A binder at this site has to cover exposed hydrophobic side chains while accommodating the charges around them: the surface is largely acidic, but an arginine sits among the carboxylates. The target is a ComEA family DNA-binding protein from the Pseudomonas aeruginosa group, and the binder is a nanobody, numbered sequentially along its chain. All structures and binding effects here, however believable, come from computation and not from measurement.

Target sequence: FMERIPTAEVVNINTADEATLVRGLNGVGEVKAKAIVEYRTAHGPFVSLDQLLEVKGVGPALLEKNRERIAIE

Starting nanobody: QVQLQESGGGLVQAGGSLRLSCAVSGSVFKIYSMDWYRQAPGKQRELVASLNRKGRTYYADSVKGRFTITRDNAKNTVYLQMNSLKPEDTAVYYCHADVTTPGPRRTRYEYWGQGTQVTVSS

The two are predicted to dock like this:
Amino acid sequence: FMERIPTAEVVNINTADEATLVRGLNGVGEVKAKAIVEYRTAHGPFVSLDQLLEVKGVGPALLEKNRERIAIE
Amino acid sequence: QVQLQESGGGLVQAGGSLRLSCAVSGSVFKIYSMDWYRQAPGKQRELVASLNRKGRTYYADSVKGRFTITRDNAKNTVYLQMNSLKPEDTAVYYCHADVTTPGPRRTRYEYWGQGTQVTVSS
Repeated sequence: FMERIPTAEVVNINTADEATLVRGLNGVGEVKAKAIVEYRTAHGPFVSLDQLLEVKGVGPALLEKNRERIAIE
Repeated sequence: QVQLQESGGGLVQAGGSLRLSCAVSGSVFKIYSMDWYRQAPGKQRELVASLNRKGRTYYADSVKGRFTITRDNAKNTVYLQMNSLKPEDTAVYYCHADVTTPGPRRTRYEYWGQGTQVTVSS
């Protein structure tokens, strides 16, 4: 018997604080979580998830492995 | 399900204009944002523009001021107006939809069109 581990809760990229981003997203530590929050503070809320590629340290691989974990509204 | 169909690509001289269309059908109420990407041969696909449900837009620096993304809700169609085209804009352009699924498990997250070729001659 292998019980599926509950999927991590969906993280709202526009409202989650740094701690929530670190807990909820694979491959996102304190540095990247800070970069995400700094980006949306400077440029306004993300218009699309794909805009995350503009954040320093966030590349296509990181976005794709987290896409199902992220909500934007 | 959501289906996306691009049209409007073609051959154009540098300095010219084209308007791409992305016809959207299916469960359109689930769509949070519509995006245009492009991919030139041998290069990675890159985000060009986004338009979300709230009407906010994003443009890549390489196209800002030249490209405009708009939406016609009556026709469920998203447009990319491309002005002052350069040979560097030559690529296959893809329409992309990001969907939002409420709740603790996200089971739908994106759809892609098949792409339309844009070729800008010098």

Each round makes substitutions in the nanobody and compares the variant with the reference, the best design up to that point.

Round 1 makes Y58F in CDR2, where the tyrosine rests against target V47, Q51 and E54 and hydrogen-bonds to E54. The variant looks like a better binder than the reference in the prediction, and replaces it. The pose shifts, and F58 keeps the same packing partners without the hydrogen bond. The ring seems to matter more than the hydroxyl, which may not repay the cost of shedding its water.

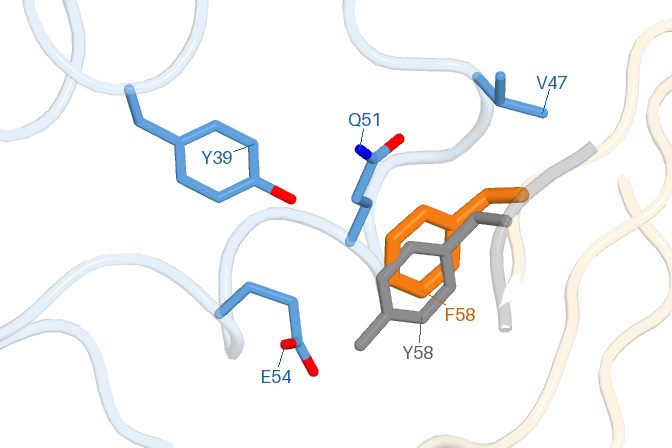
Y58F beside target Y39, V47, Q51 and E54, with the old side chain gray, the new one orange and target residues blue. Only one of the repeated predictions is pictured each time, with dashes for its possible hydrogen bonds; the text goes by what most predictions agree on, which may be fewer bonds.

Round 2 combines R56F in CDR2 with P102D and E110K in CDR3. R56 lies against target V47, and P102 against target V10 and A71. E110 forms a salt bridge with target R67, near the acidic D50 and E64. Against the target, the variant is predicted to perform far worse than the reference, and is dropped. It has no reliable pose. A positive charge facing R67 or a carboxylate on a hydrophobic patch could be responsible, but the three effects cannot be separated.

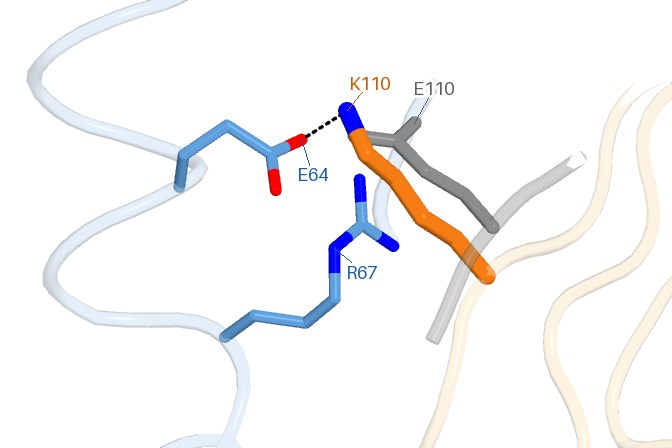
E110K with target E64 and R67.

Round 3 makes F58G, removing the ring that covers target V47, Q51 and E54. The substitution appears to compromise predicted binding severely, so F58 stays. The model cannot place the variant with confidence. Glycine presumably leaves this patch uncovered and may also loosen the nanobody's backbone.

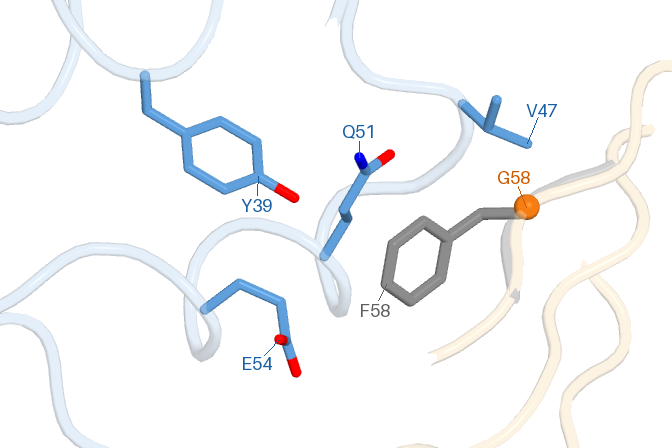
F58G laid onto the earlier pose, near target Y39, V47, Q51 and E54.

Round 4 makes S33I in CDR1, where the serine only grazes target S48 and D50. The variant's computed affinity probably sinks far below that of the reference, and S33 is kept. No dependable pose emerges. Light contact need not mean spare room, and a branched hydrophobic side chain may crowd these polar neighbors.

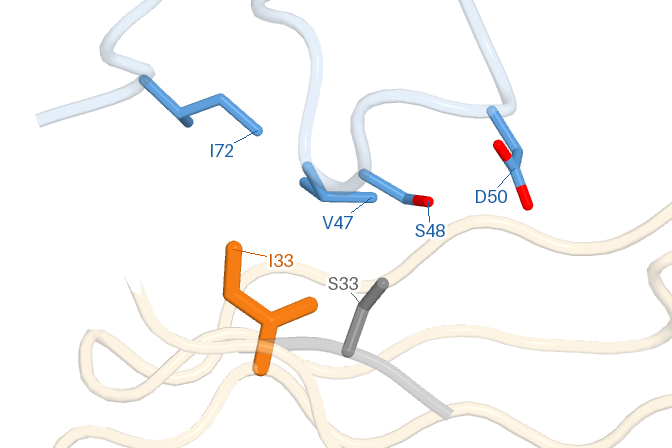
S33I with target V47, S48, D50 and I72.

Round 5 makes K30R at a CDR1 position with no lasting contact with the target. The variant looks like a better binder in the model and becomes the reference. R30 makes no lasting contact either, but binder Y109 in CDR3 now packs against target R67 and E68 and hydrogen-bonds to E68. An indirect effect on the loops is possible, though the contacts do not explain how.

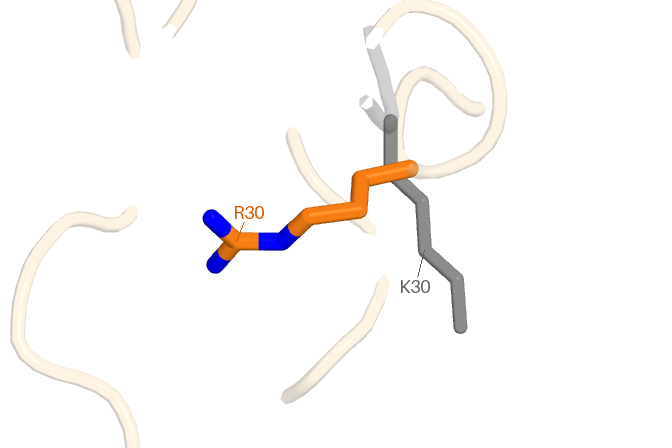
K30R, with no target residue close enough to draw.

Round 6 combines T57M in CDR2 with H96L and D98F at the start of CDR3. T57 brushes target V47, and H96 brushes target D50 and R67. D98 lies against target L49 and forms a salt bridge with R67, close to the like charge of D50. The variant is predicted to perform far worse against the target and is set aside. Its pose is uncertain. Greasy side chains beside charged groups, with the salt bridge gone, are a plausible cause, but no single substitution can be blamed.

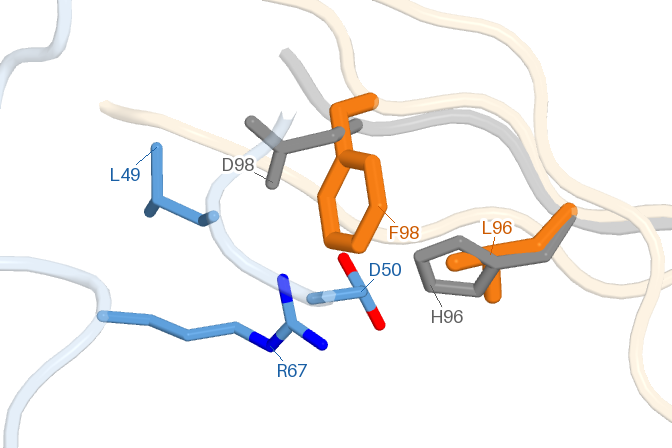
D98F and H96L laid onto the earlier pose, near target L49, D50 and R67.

Round 7 combines Y32H, F58W and E110S, one in each CDR. Y32 rests on target I72 and E73, and F58 on target V47, Q51 and E54. E110 packs and forms a salt bridge with target R67, near D50 and E64. Together the substitutions appear to boost predicted binding, and all three enter the reference.

The pose shifts. H32 has no persistent contact, W58 covers the same patch as F58, and S110 hydrogen-bonds to target R67. Binder D98 gains packing against R67, and binder R108 against R67 and E68. Binder P102 leaves target V10, while binder Y109 loses its packing on R67 and its hydrogen bond to E68. The larger ring or the reduced negative charge may help, but the gain belongs to the set.

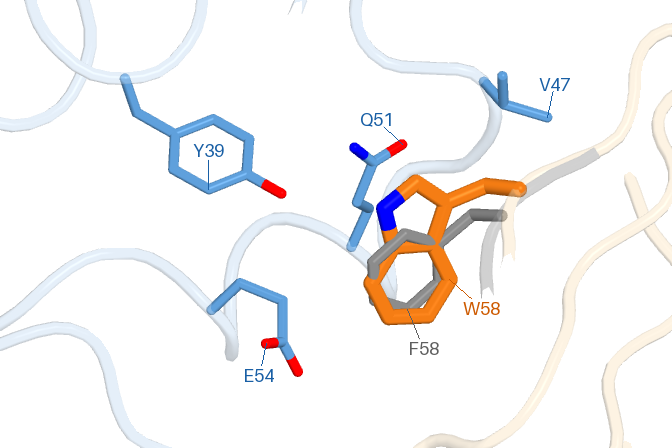
F58W with target Y39, V47, Q51 and E54.

Round 8 makes D98Y. The aspartate packs against target R67 and pairs with its charge, while sitting near target D50. The variant's modelled affinity probably falls far below that of the reference, which stands. Y98 packs against target L49 and R67 and hydrogen-bonds to the R67 backbone. Binder S33 and D35 gain contact with target S48, and binder K54 with target E73, but binder R108 stops packing on R67 and E68. The new contacts apparently cannot replace the salt bridge and the CDR3 arrangement around it.

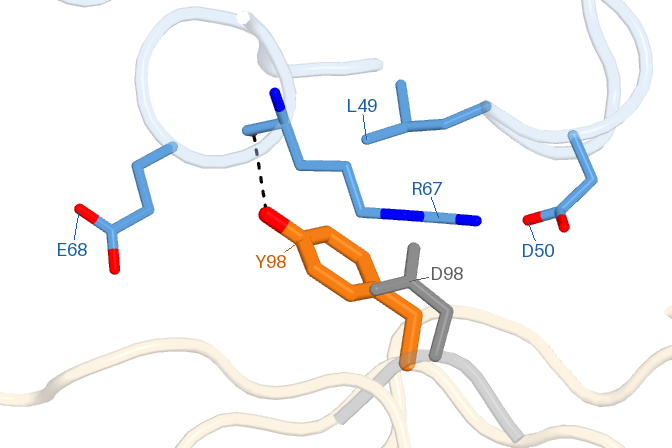
D98Y with target L49, D50, R67 and E68.

Round 9 makes D98N, replacing the partner of target R67 with a neutral residue of similar shape. In the prediction it looks like a far worse binder, and D98 remains. N98 hydrogen-bonds to target S48, D50 and R67 and packs against L49. Binder S33 and D35 gain hydrogen bonds to S48, but binder S50 loses its own, and binder S110 loses its bond to R67. The charge pairing seems worth more than relief from repulsion by D50.

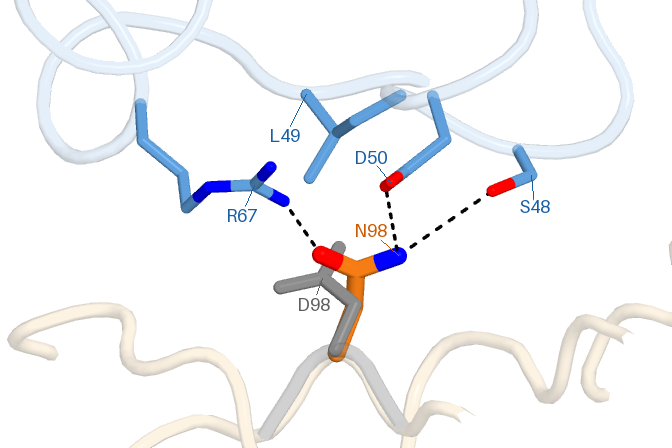
D98N with target S48, L49, D50 and R67.

Round 10 makes K54R in CDR2, where the lysine only just reaches target E73. The variant is predicted to perform on par with the reference, so K54 stays. R54 packs against E73 without forming a salt bridge. This contact is probably too peripheral for a swap between basic residues to matter.

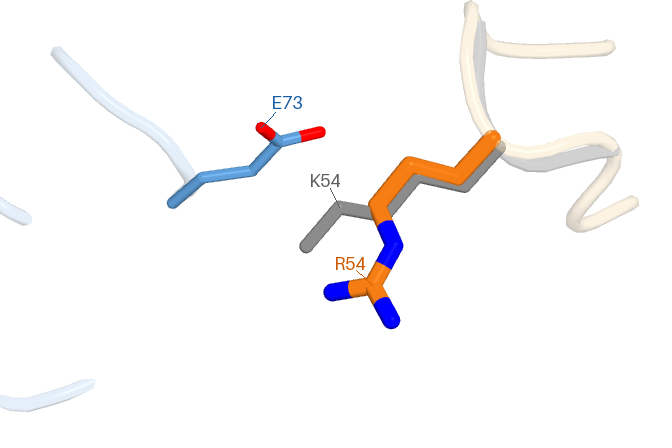
K54R with target E73.

Round 11 makes R56I, where the arginine lies against target V47. The substitution appears neutral for predicted binding and is not carried forward. I56 packs against V47 too, which suggests that the contact relies on aliphatic carbons, supplied by either side chain, and not on charge.

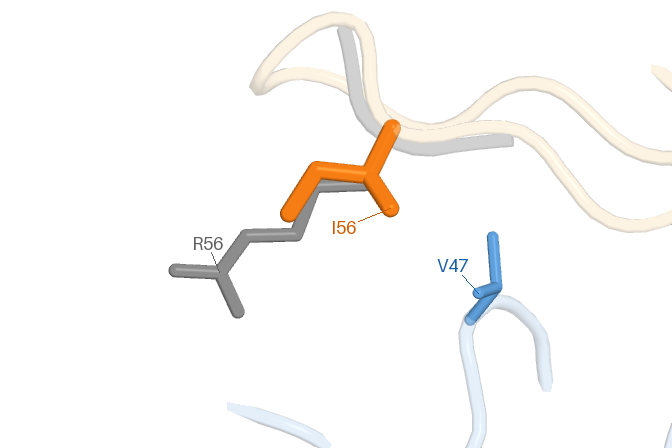
R56I with target V47.

Round 12 makes S110L, replacing the hydroxyl that hydrogen-bonds to target R67. The variant's computed affinity probably drops far below that of the reference, and the serine is retained. L110 packs against R67 but cannot hydrogen-bond to it, and binder Y37 in the framework loses contact with target L53. The arginine seems to need an oxygen partner here.

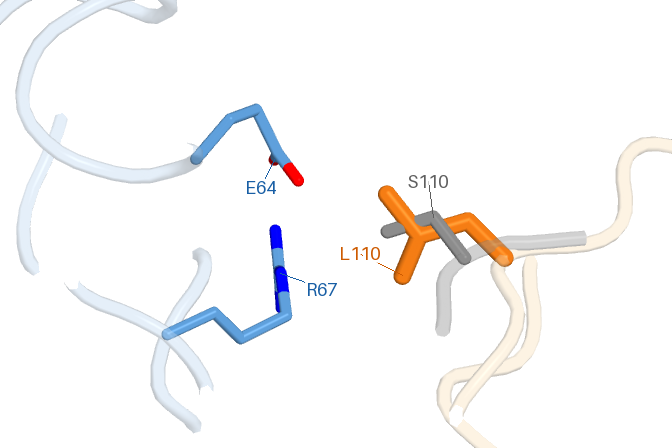
S110L with target E64 and R67.

Round 13 combines N52M and K54Y in CDR2 with R108Y in CDR3. N52 packs against target V47 and hydrogen-bonds to its backbone, while K54 grazes target E73. R108 lies along target R67 and E68 and hydrogen-bonds to the backbone of I70. The variant looks like a far worse binder in the model and is discarded. No trustworthy pose is found. Disrupting backbone hydrogen bonds on both sides of the site could explain this, though the individual effects are unknown.

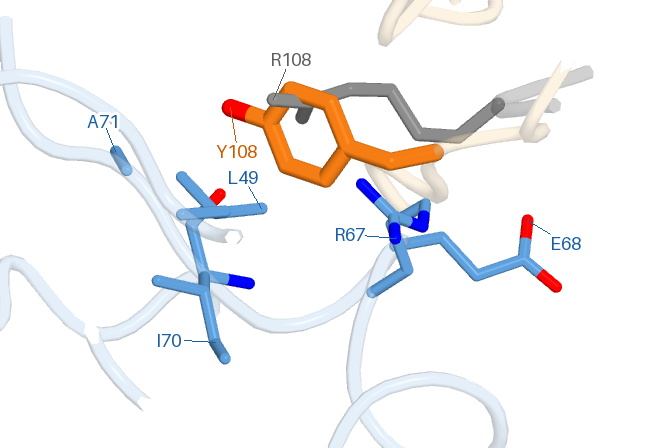
R108Y laid onto the earlier pose, near target L49, R67, E68, I70 and A71.

Round 14 makes D98E, lengthening the acid that pairs with target R67 by one methylene. Against the target, the variant is predicted to perform far worse, so the reference is unchanged. E98 keeps the salt bridge, remains near target D50 and packs against L49. Binder D35 gains a hydrogen bond to target S48, but binder R108 loses its packing on R67 and E68, and binder S110 trades its hydrogen bond to R67 for packing alone. With the tyrosine and asparagine results, this suggests that the position needs both the charge and the short reach of aspartate.

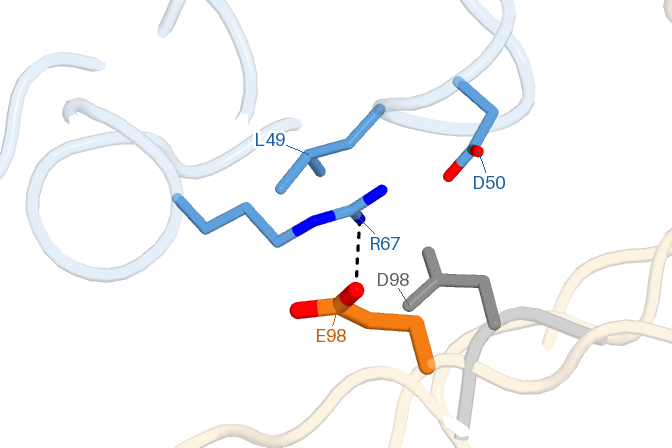
D98E with target L49, D50 and R67.

Round 15 makes S110D, again replacing the serine that hydrogen-bonds to target R67. The substitution appears neutral for predicted binding, and S110 stays. D110 packs against R67 and forms a salt bridge with it, but sits near the like charge of target E64, and binder D98 loses its packing on R67. These gains and losses may cancel.

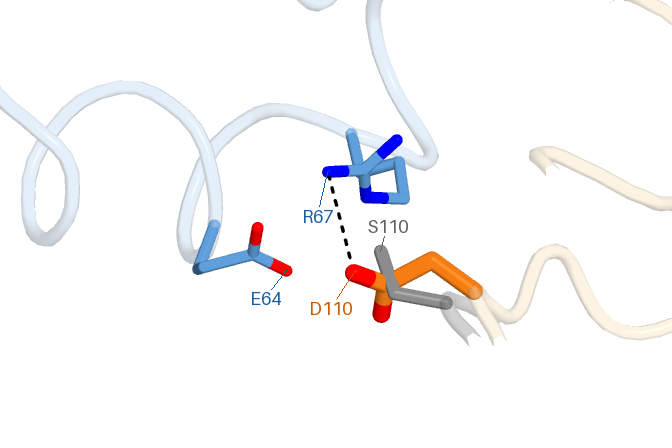
S110D with target E64 and R67.

Round 16 makes S110K, putting an amine in place of that same hydroxyl partner of target R67. The variant's predicted affinity probably sinks far below that of the reference, and it is not adopted. K110 packs against target E64 and R67 and forms a salt bridge with E64, but brings its positive charge close to R67. As with leucine, the arginine loses an oxygen partner, and pairing with E64 apparently does not compensate.

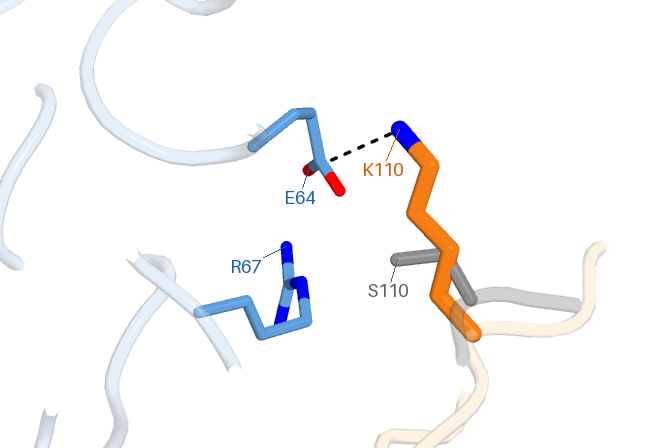
S110K with target E64 and R67.

The best design overall is the round 7 variant, which differs from the start by K30R, Y32H, Y58W and E110S. It is predicted to bind far better than the starting nanobody, with moderate confidence in the modelled interface.

Final nanobody: QVQLQESGGGLVQAGGSLRLSCAVSGSVFRIHSMDWYRQAPGKQRELVASLNRKGRTWYADSVKGRFTITRDNAKNTVYLQMNSLKPEDTAVYYCHADVTTPGPRRTRYSYWGQGTQVTVSS

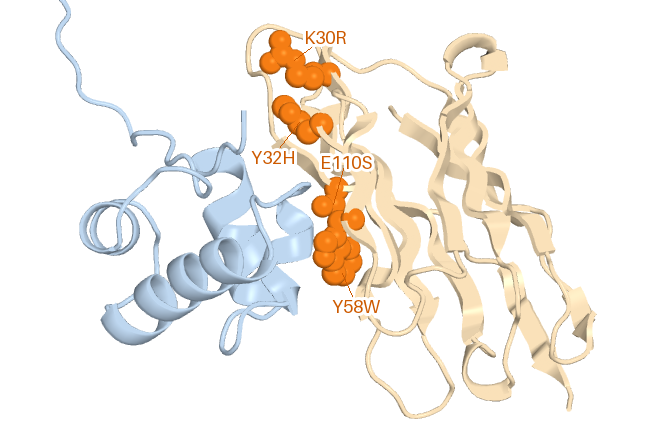
The whole final complex, with the target pale blue, the binder pale orange and the side chains that differ from the start as orange spheres.

The predictions favor a binder that holds two parts of this target. Over target V47, Q51 and E54, they favor an aromatic ring at binder position 58, with no need for a hydroxyl, and either arginine or isoleucine at 56. Nearby, binder N52 hydrogen-bonds to the backbone of target V47, binder S50 to target S48, and binder Y37 to target D50, though none is tested alone. At target R67, they favor aspartate specifically at binder position 98 and a small oxygen-bearing side chain, serine or aspartate, at 110, with binder R108 lying alongside and bonding to the backbone of target I70.

They disfavor stripping the ring from position 58, adding branched bulk at 33, neutralizing or lengthening D98, and placing leucine or lysine at 110. Although the site is mostly acidic, the modelled interface depends on satisfying target R67, and new contacts gained at its expense do not pay.